# Nanobody designs against ribosomal protein L29

The target was 50S ribosomal protein L29 from Candidatus Peregrinibacteria.

Target sequence: MTKQTSIAELRRMQIKDLLGEIRAQEHTVSKLRLGVKLRKEKDTAKYRGEKRQLARMCTVLAEKQTEELPAQKPGSTVSVSQKSAAKHAHSPSKKS

Starting nanobody, numbered sequentially along the chain: EVQLVESGGGLVQAGGSLRLSCVASGIGANTDAMAWYRQPPGNERDWVATIVYSQLDYADSVKGRFTVSRDNAKNTLYLQMNSLEPEDTATYYCWDLERQIWGQGTLVTVSS

Computed backbone of the complex, before any changes:
Amino acid sequence: MTKQTSIAELRRMQIKDLLGEIRAQEHTVSKLRLGVKLRKEKDTAKYRGEKRQLARMCTVLAEKQTEELPAQKPGSTVSVSQKSAAKHAHSPSKKS
Amino acid sequence: EVQLVESGGGLVQAGGSLRLSCVASGIGANTDAMAWYRQPPGNERDWVATIVYSQLDYADSVKGRFTVSRDNAKNTLYLQMNSLEPEDTATYYCWDLERQIWGQGTLVTVSS
């Protein structure tokens, strides 16, 4: 029932969906951590397993950002790179 | 709209330290799901670190030397960079994963 999503499935997710999965997994880990601290949850291997899954999700997220963000992706980024420094950037980098 | 502004870049000698800041401003701004990227001169943008909710993750090349943190009250993301190497020379960007926006970048130059 609580089957962990495979790394292959995580890699197929869009970033938006993966963020949702990470939020849910973090909630699960937090509940287990609290349960362990309060001696309500005795299965520390379950807690560690869910932490590892969360770490895996975060690693996949970083991979997606590298793969889905080539050198310059058009989008909401408003960097004003139309001002070419045709000559040279000068700054009066004086002594002290 | 939400804007991201990096600062704190500069010239530093190898072995040195630098702390970068990324301020998120505008209506709805937050730092819930953020990442740091860097673009070395003449190269593609590389992932450096991610902070999503309470989860932190780092690229192997910076693990142990860089630390990401945030100050929610200021909507500010930090990158503490220690033991800097010339290979860390790059323009550093923050990235908002939910809003899919980049900051303008801040240049870090590490001289040997």
């Amino acid at each position: 029932m609580t089957k962990q999503t495979s790394i292959a499935e995580l890699r197929r997710m869009q970033i938006k969906d993966l963020l949702g999965e990470i939020r849910a997994q973090e909630h699960t880990v937090s509940k287990l951590r609290l349960g362990v601290k309060l001696r309500k949850e005795k299965d520390t291997a379950k807690y560690r397993g869910e932490k590892r899954q969360l770490a895996r999700m975060c690693t996949v997220l970083a991979e997606k950002q590298t793969e889905e963000l080539p050198a310059q992706k058009p989008g909401s980024t408003v960097s004003v790179s139309q001002k070419s420094a045709a000559k040279h950037a000068h700054s009066p980098s004086k002594k002290s | 709209e939400v804007q991201l502004v990096e600062s704190g870049g500069g010239l530093v000698q190898a072995g040195g330290s630098l702390r970068l800041s990324c301020v998120a401003s505008g209506i709805g701004a937050n730092t819930d799901a953020m990442a740091w990227y860097r673009q070395p001169p003449g190269n593609e943008r590389d992932w450096v670190a991610t902070i999503v909710y309470s989860q932190l993750d780092y690229a192997d090349s910076v693990k142990g030397r860089f630390t990401v943190s945030r100050d929610n009250a200021k909507n500010t993301l930090y990158l503490q960079m220690n033991s800097l190497e010339p290979e860390d020379t790059a323009t550093y960007y923050c990235w908002d994963l939910e809003r899919q926006i980049w900051g303008q970048g801040t240049l870090v130059t590490v001289s040997s």

All structures were computed, and every statement about binding is a prediction drawn from them, not a measurement.

## S54G + L97D

Binder S54, in CDR2, hydrogen-bonded to target E26, while L97 in CDR3 packed against the target's L19, L61 and Q65. The S54G + L97D change was predicted to hurt binding, so the starting design stayed the reference, the best design so far. The variant had no reliable pose. Glycine removed a hydroxyl and aspartate put a charge against two leucines, and either could have been costly.

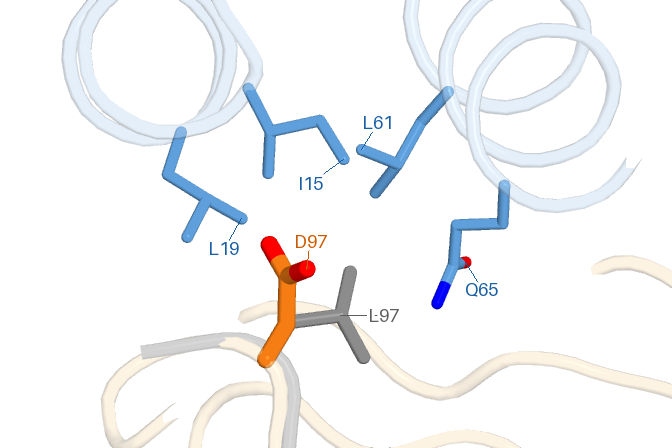
Binder mutation L97D, superposed on the reference pose near target I15, L19, L61 and Q65, with the old side chain gray, the new one orange and target residues blue. Only one of the repeated predictions is pictured each time, with dashes for its possible hydrogen bonds; the text counts only contacts that most of the models share.

## Q100Y

Q100 in the binder's CDR3 only grazed target I15. The Q100Y variant gained predicted affinity and became the reference. The tyrosine itself just brushed target I15 and K16, but the pose shifted: binder Y37 gained a hydrogen bond to the backbone of target Q65, and binder W47 packed against that residue. The benefit may have come from this reseating of the framework.

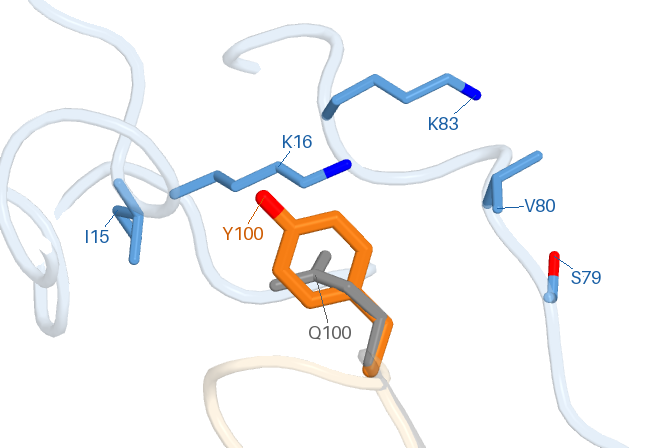
Q100Y near target I15 and K16, with the old binder superposed on the new pose.

## A33P + Y53F

Binder A33, in CDR1, rested on target L19. Y53 in CDR2 packed against target L19, I22 and R23 and hydrogen-bonded to the L19 backbone. Introducing A33P + Y53F brought a decline in predicted binding, and the reference stood.

In the shifted pose, P33 still met target L19, while F53 lay against I22, R23 and E26. Binder V52 reached target I22, but binder S54 lost its backbone hydrogen bond to E26. The missing tyrosine hydroxyl was a plausible cause, although this pair could not establish it.

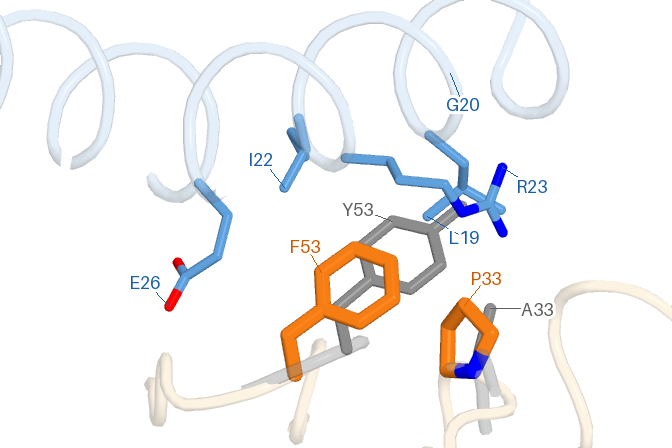
Y53F and A33P beside target L19, I22, R23 and E26.

## V52L + Y100L

The binder's V52, in CDR2, sat against target L19 and L61, and Y100 lightly touched target I15 and K16. With V52L + Y100L, modelled affinity fell far below that of the reference, and both mutations were dropped. No dependable pose emerged. The longer leucine may have crowded position 52, or losing the ring at 100 may have undone the earlier reseating.

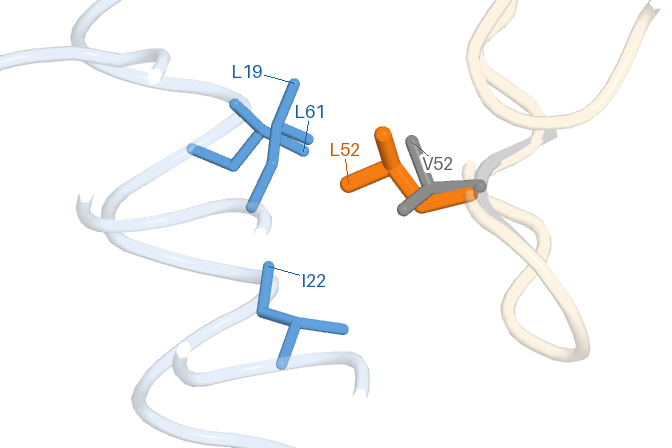
V52L superposed on the reference pose, near target L19, I22 and L61.

## D32N + Y100F

Binder D32, in CDR1, formed a salt bridge with target R23, while Y100 had only its glancing contact with target I15 and K16. The binder bearing D32N + Y100F was predicted to stick far worse than the reference and was set aside. It could not be placed on the target with confidence. Neutralizing the partner of R23 was a likely cost, but the hydroxyl at 100 disappeared at the same time.

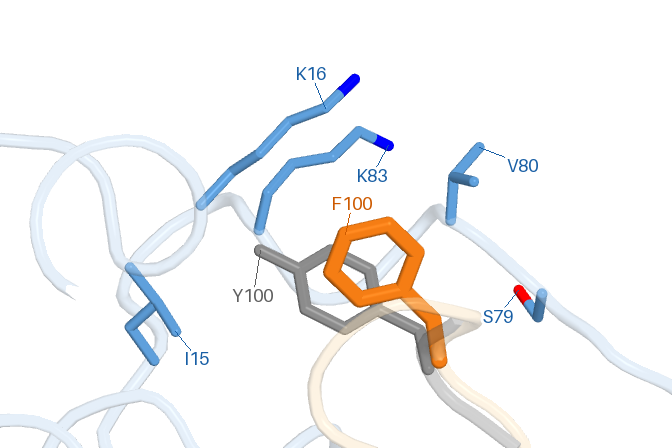
Y100F superposed on the reference pose, near target I15 and K16.

## Y53F

This design changed only binder Y53, which lay along target L19, I22 and R23 and hydrogen-bonded to the L19 backbone. The Y53F change hurt predicted binding and was not kept. The pose moved, and phenylalanine held on to target I22 and R23 but lost L19. Since the two side chains differ only by a hydroxyl, that group probably helped anchor the ring against the target helix.

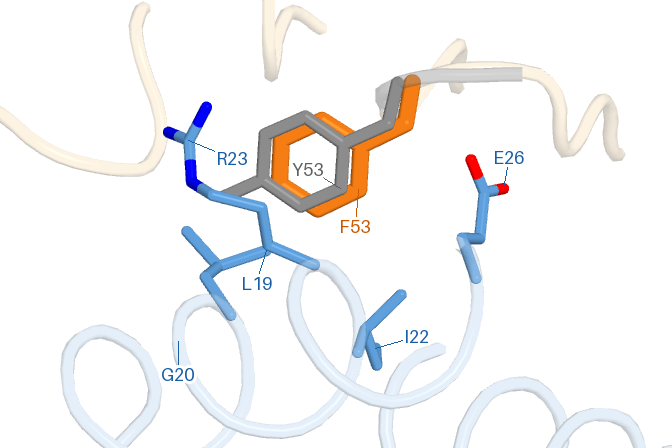
Y53F beside target L19, I22 and R23.

## A33P + D57L

Binder A33 packed against target L19, and D57 in CDR2 made only marginal contact with target C58 and A62. The A33P + D57L variant gained affinity in the prediction and replaced the reference.

P33 kept the L19 contact, and L57 settled against target C58 and L61. As the pose adjusted, binder W47 gained a hydrogen bond to target Q65 and binder Y53 packed against E26. Binder Y37 lost its bond to the Q65 backbone, and binder T50 and V52 stopped packing against Q65 and L19, respectively. Leucine probably suited this nonpolar patch better than a carboxylate, and proline may have stiffened CDR1, but neither was tested alone.

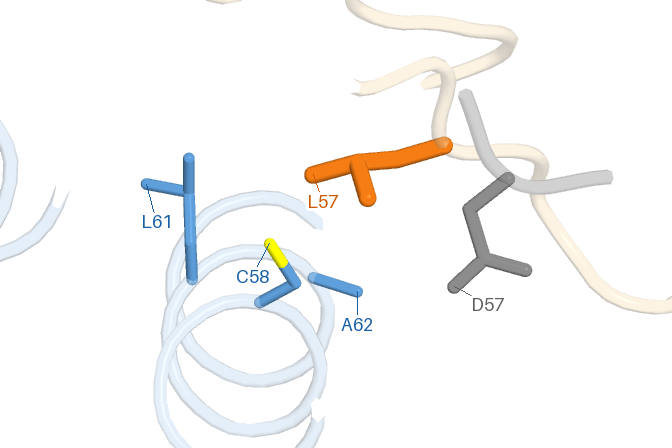
D57L beside target C58, L61 and A62.

## P33S + T50P

Binder P33 lay against target L19, and T50 in CDR2 hydrogen-bonded to target Q65. Introducing P33S + T50P produced a steep decline in computed binding, leaving the reference in place. The model found no convincing pose. Proline at 50 removed the hydrogen-bonding hydroxyl and could have distorted the strand, while serine offered target L19 a more polar neighbor.

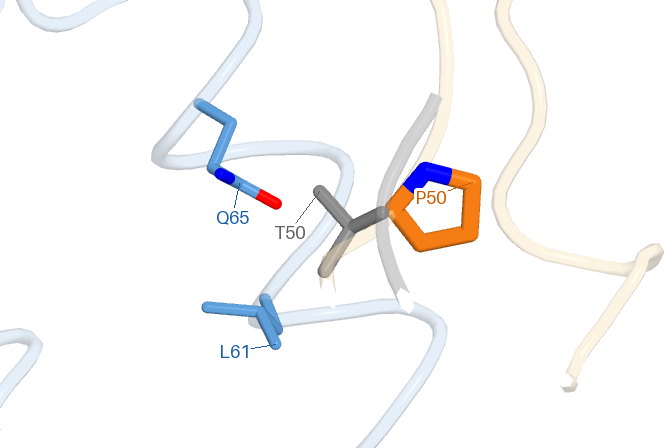
T50P superposed on the reference pose, near target L61 and Q65.

## P33W

P33W replaced the compact binder residue resting on target L19 with the largest side chain. Relative to the reference, predicted affinity was sharply lowered, and proline was retained. The tryptophan reached target L19, I22 and R23, but the pose shifted and binder Q55 lost its hydrogen bond to target E26. The bulky ring probably made its extra contacts by pushing the binder out of a better fit.

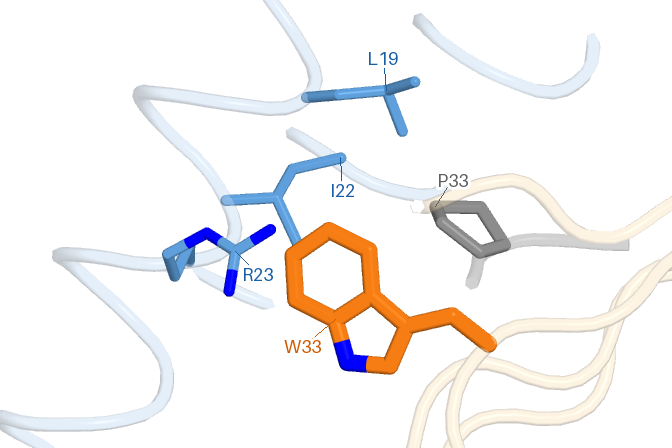
P33W beside target L19, I22 and R23.

## S54G + R99K

Binder S54 hydrogen-bonded to target E26, whereas R99 in CDR3 had no persistent contact with the target. The binder bearing S54G + R99K was expected to stick better than the reference, and it took over that role.

Neither new residue held a steady contact. Binder V52 gained packing against target L61, and binder Q55 lost its hydrogen bond to E26. These contacts did not readily explain the gain, though glycine may have relaxed the CDR2 turn. The hydrogen bonds to E26 were evidently dispensable here, which made L97D the likelier culprit in the earlier S54G + L97D design.

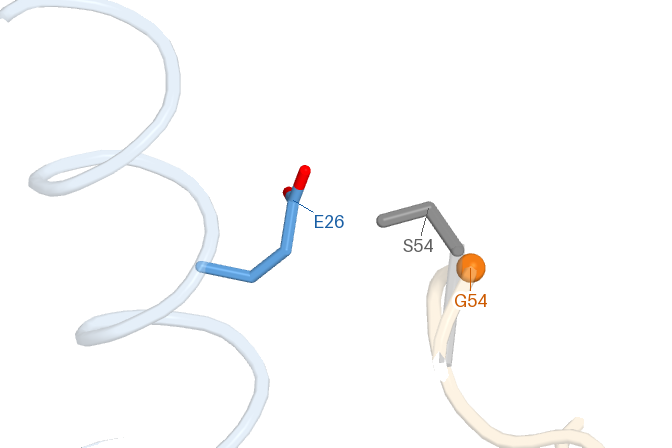
S54G near target E26.

## W95Y

W95, at the base of the binder's CDR3, packed against P70 in a target loop. The W95Y change was predicted to be about neutral for binding, so the reference kept its tryptophan. In a shifted pose, tyrosine preserved the P70 contact and added a hydrogen bond to the backbone of target A71. Aromatic rings pack well on proline, and either ring seemed adequate.

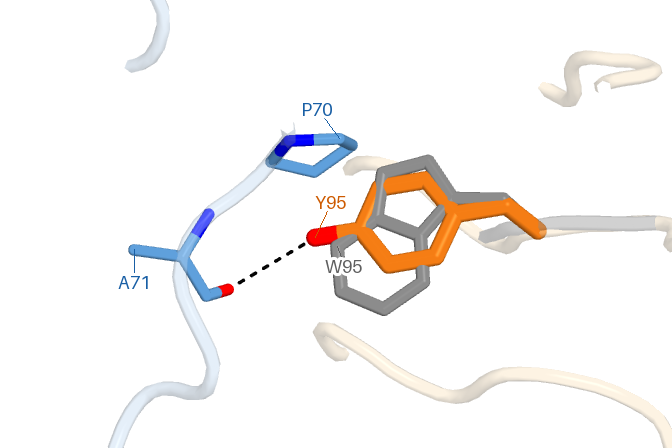
W95Y beside target P70 and A71, with the old binder superposed on the new pose.

## T50L + E98Y

Binder T50 hydrogen-bonded to target Q65, and E98 in CDR3 just grazed target L19. The T50L + E98Y variant lost a great deal of predicted affinity and was discarded. Its pose was too uncertain to interpret. Leucine could not replace the threonine's hydrogen bond, and both mutations added bulk, but their effects could not be separated.

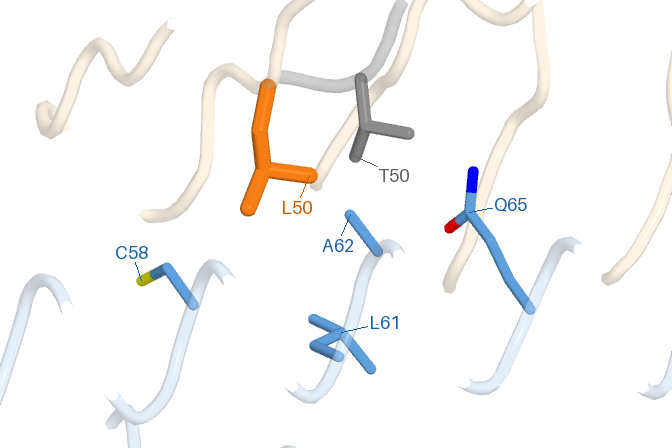
T50L superposed on the reference pose, near target C58, L61, A62 and Q65.

## A35N + W95V

Binder A35, in CDR1, made faint contact with target Q65, while W95 packed against target P70. Introducing A35N + W95V gave a large decline in modelled binding, and neither mutation was carried forward. The pose changed, with N35 hydrogen-bonding to Q65 and V95 holding no lasting target contact. Given that tyrosine had been tolerated at 95, losing the ring was a likely cost, although asparagine may also have crowded position 35.

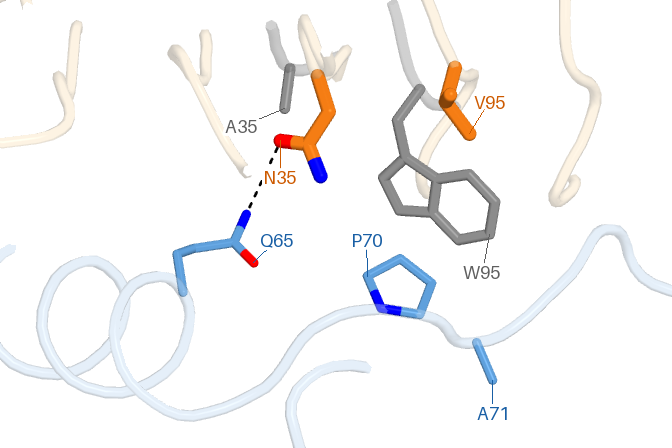
W95V and A35N near target Q65, P70 and A71.

## K99W + Y100W

In the reference, binder K99 had no stable target contact, and Y100 now packed against target K73. With K99W + Y100W, predicted affinity was lowered, so the reference remained. W99 found no steady partner, and W100 only skimmed target K16, A71 and K73. Binder P33 also lost contact with target L19. The larger rings appeared to displace the binder without offering useful packing in return.

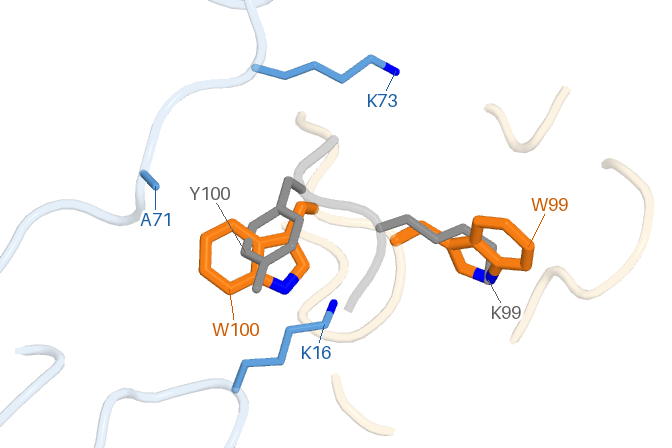
Y100W and K99W near target K16, A71 and K73.

## T50A

T50A trimmed the binder side chain that hydrogen-bonded to target Q65. The binder bearing it was predicted to stick less well than the reference, and threonine stayed. The pose shifted, and alanine scarcely reached Q65. This single mutation supported a role for the threonine's hydrogen bond, which the proline and leucine variants had also lacked.

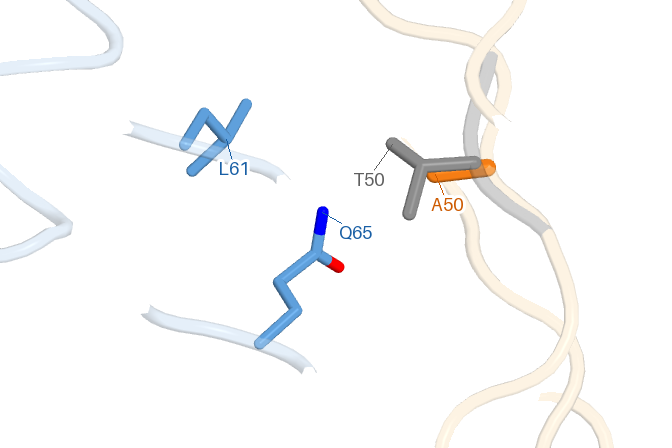
T50A near target L61 and Q65.

## P33L

P33L put a longer, flexible side chain where the binder's proline packed against target L19. The change hurt computed binding and was not adopted. Despite its size, leucine made only slight contact with L19 in the altered pose, although binder T50 gained packing against target Q65. Together with P33W, this suggested that the site suited a compact residue.

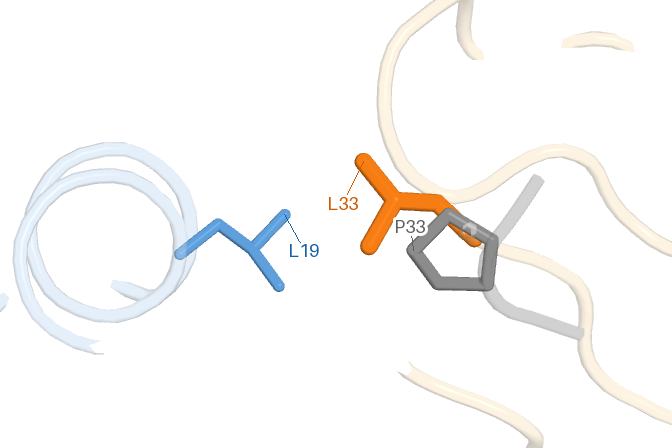
P33L near target L19.

## Overall result and what the target wants

The best design carried A33P + S54G + D57L + R99K + Q100Y. It was predicted to bind far better than the starting nanobody, with a confidently modelled interface.

Final sequence: EVQLVESGGGLVQAGGSLRLSCVASGIGANTDPMAWYRQPPGNERDWVATIVYGQLLYADSVKGRFTVSRDNAKNTLYLQMNSLEPEDTATYYCWDLEKYIWGQGTLVTVSS

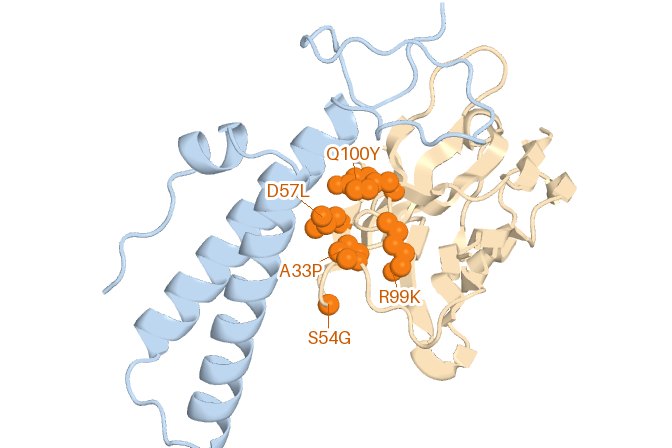
The whole final complex, with the target pale blue, the binder pale orange and side chains that differ from the start shown as orange spheres.

The predictions favored nonpolar coverage of the target's helices. Binder P33 and L97 covered target L19, binder V52 and L57 met L61, and binder L57 and Q55 lay against C58, with Q55 also reaching L54. Position 33 did best with a compact side chain. Position 53, against target I22 and R23, preferred tyrosine to phenylalanine.

Target Q65 was the polar anchor, hydrogen-bonded by binder Y37, W47 and T50, and the small hydroxyl-bearing threonine was favored at 50. In the target's loop, P70 was met by aromatic binder residues Y37, W95 and W102, with tyrosine equally acceptable at 95. Tyrosine was favored at binder position 100, where it ended up against target K73. Hydrogen bonds to target E26 were not required.

Single mutations argued against bulk at binder position 33 and against removing the hydroxyl at 50 or 53. Paired mutations suggested, less firmly, avoiding a charge at 97, neutralizing D32, enlarging V52, losing the ring at 95, or placing tryptophans at 99 and 100.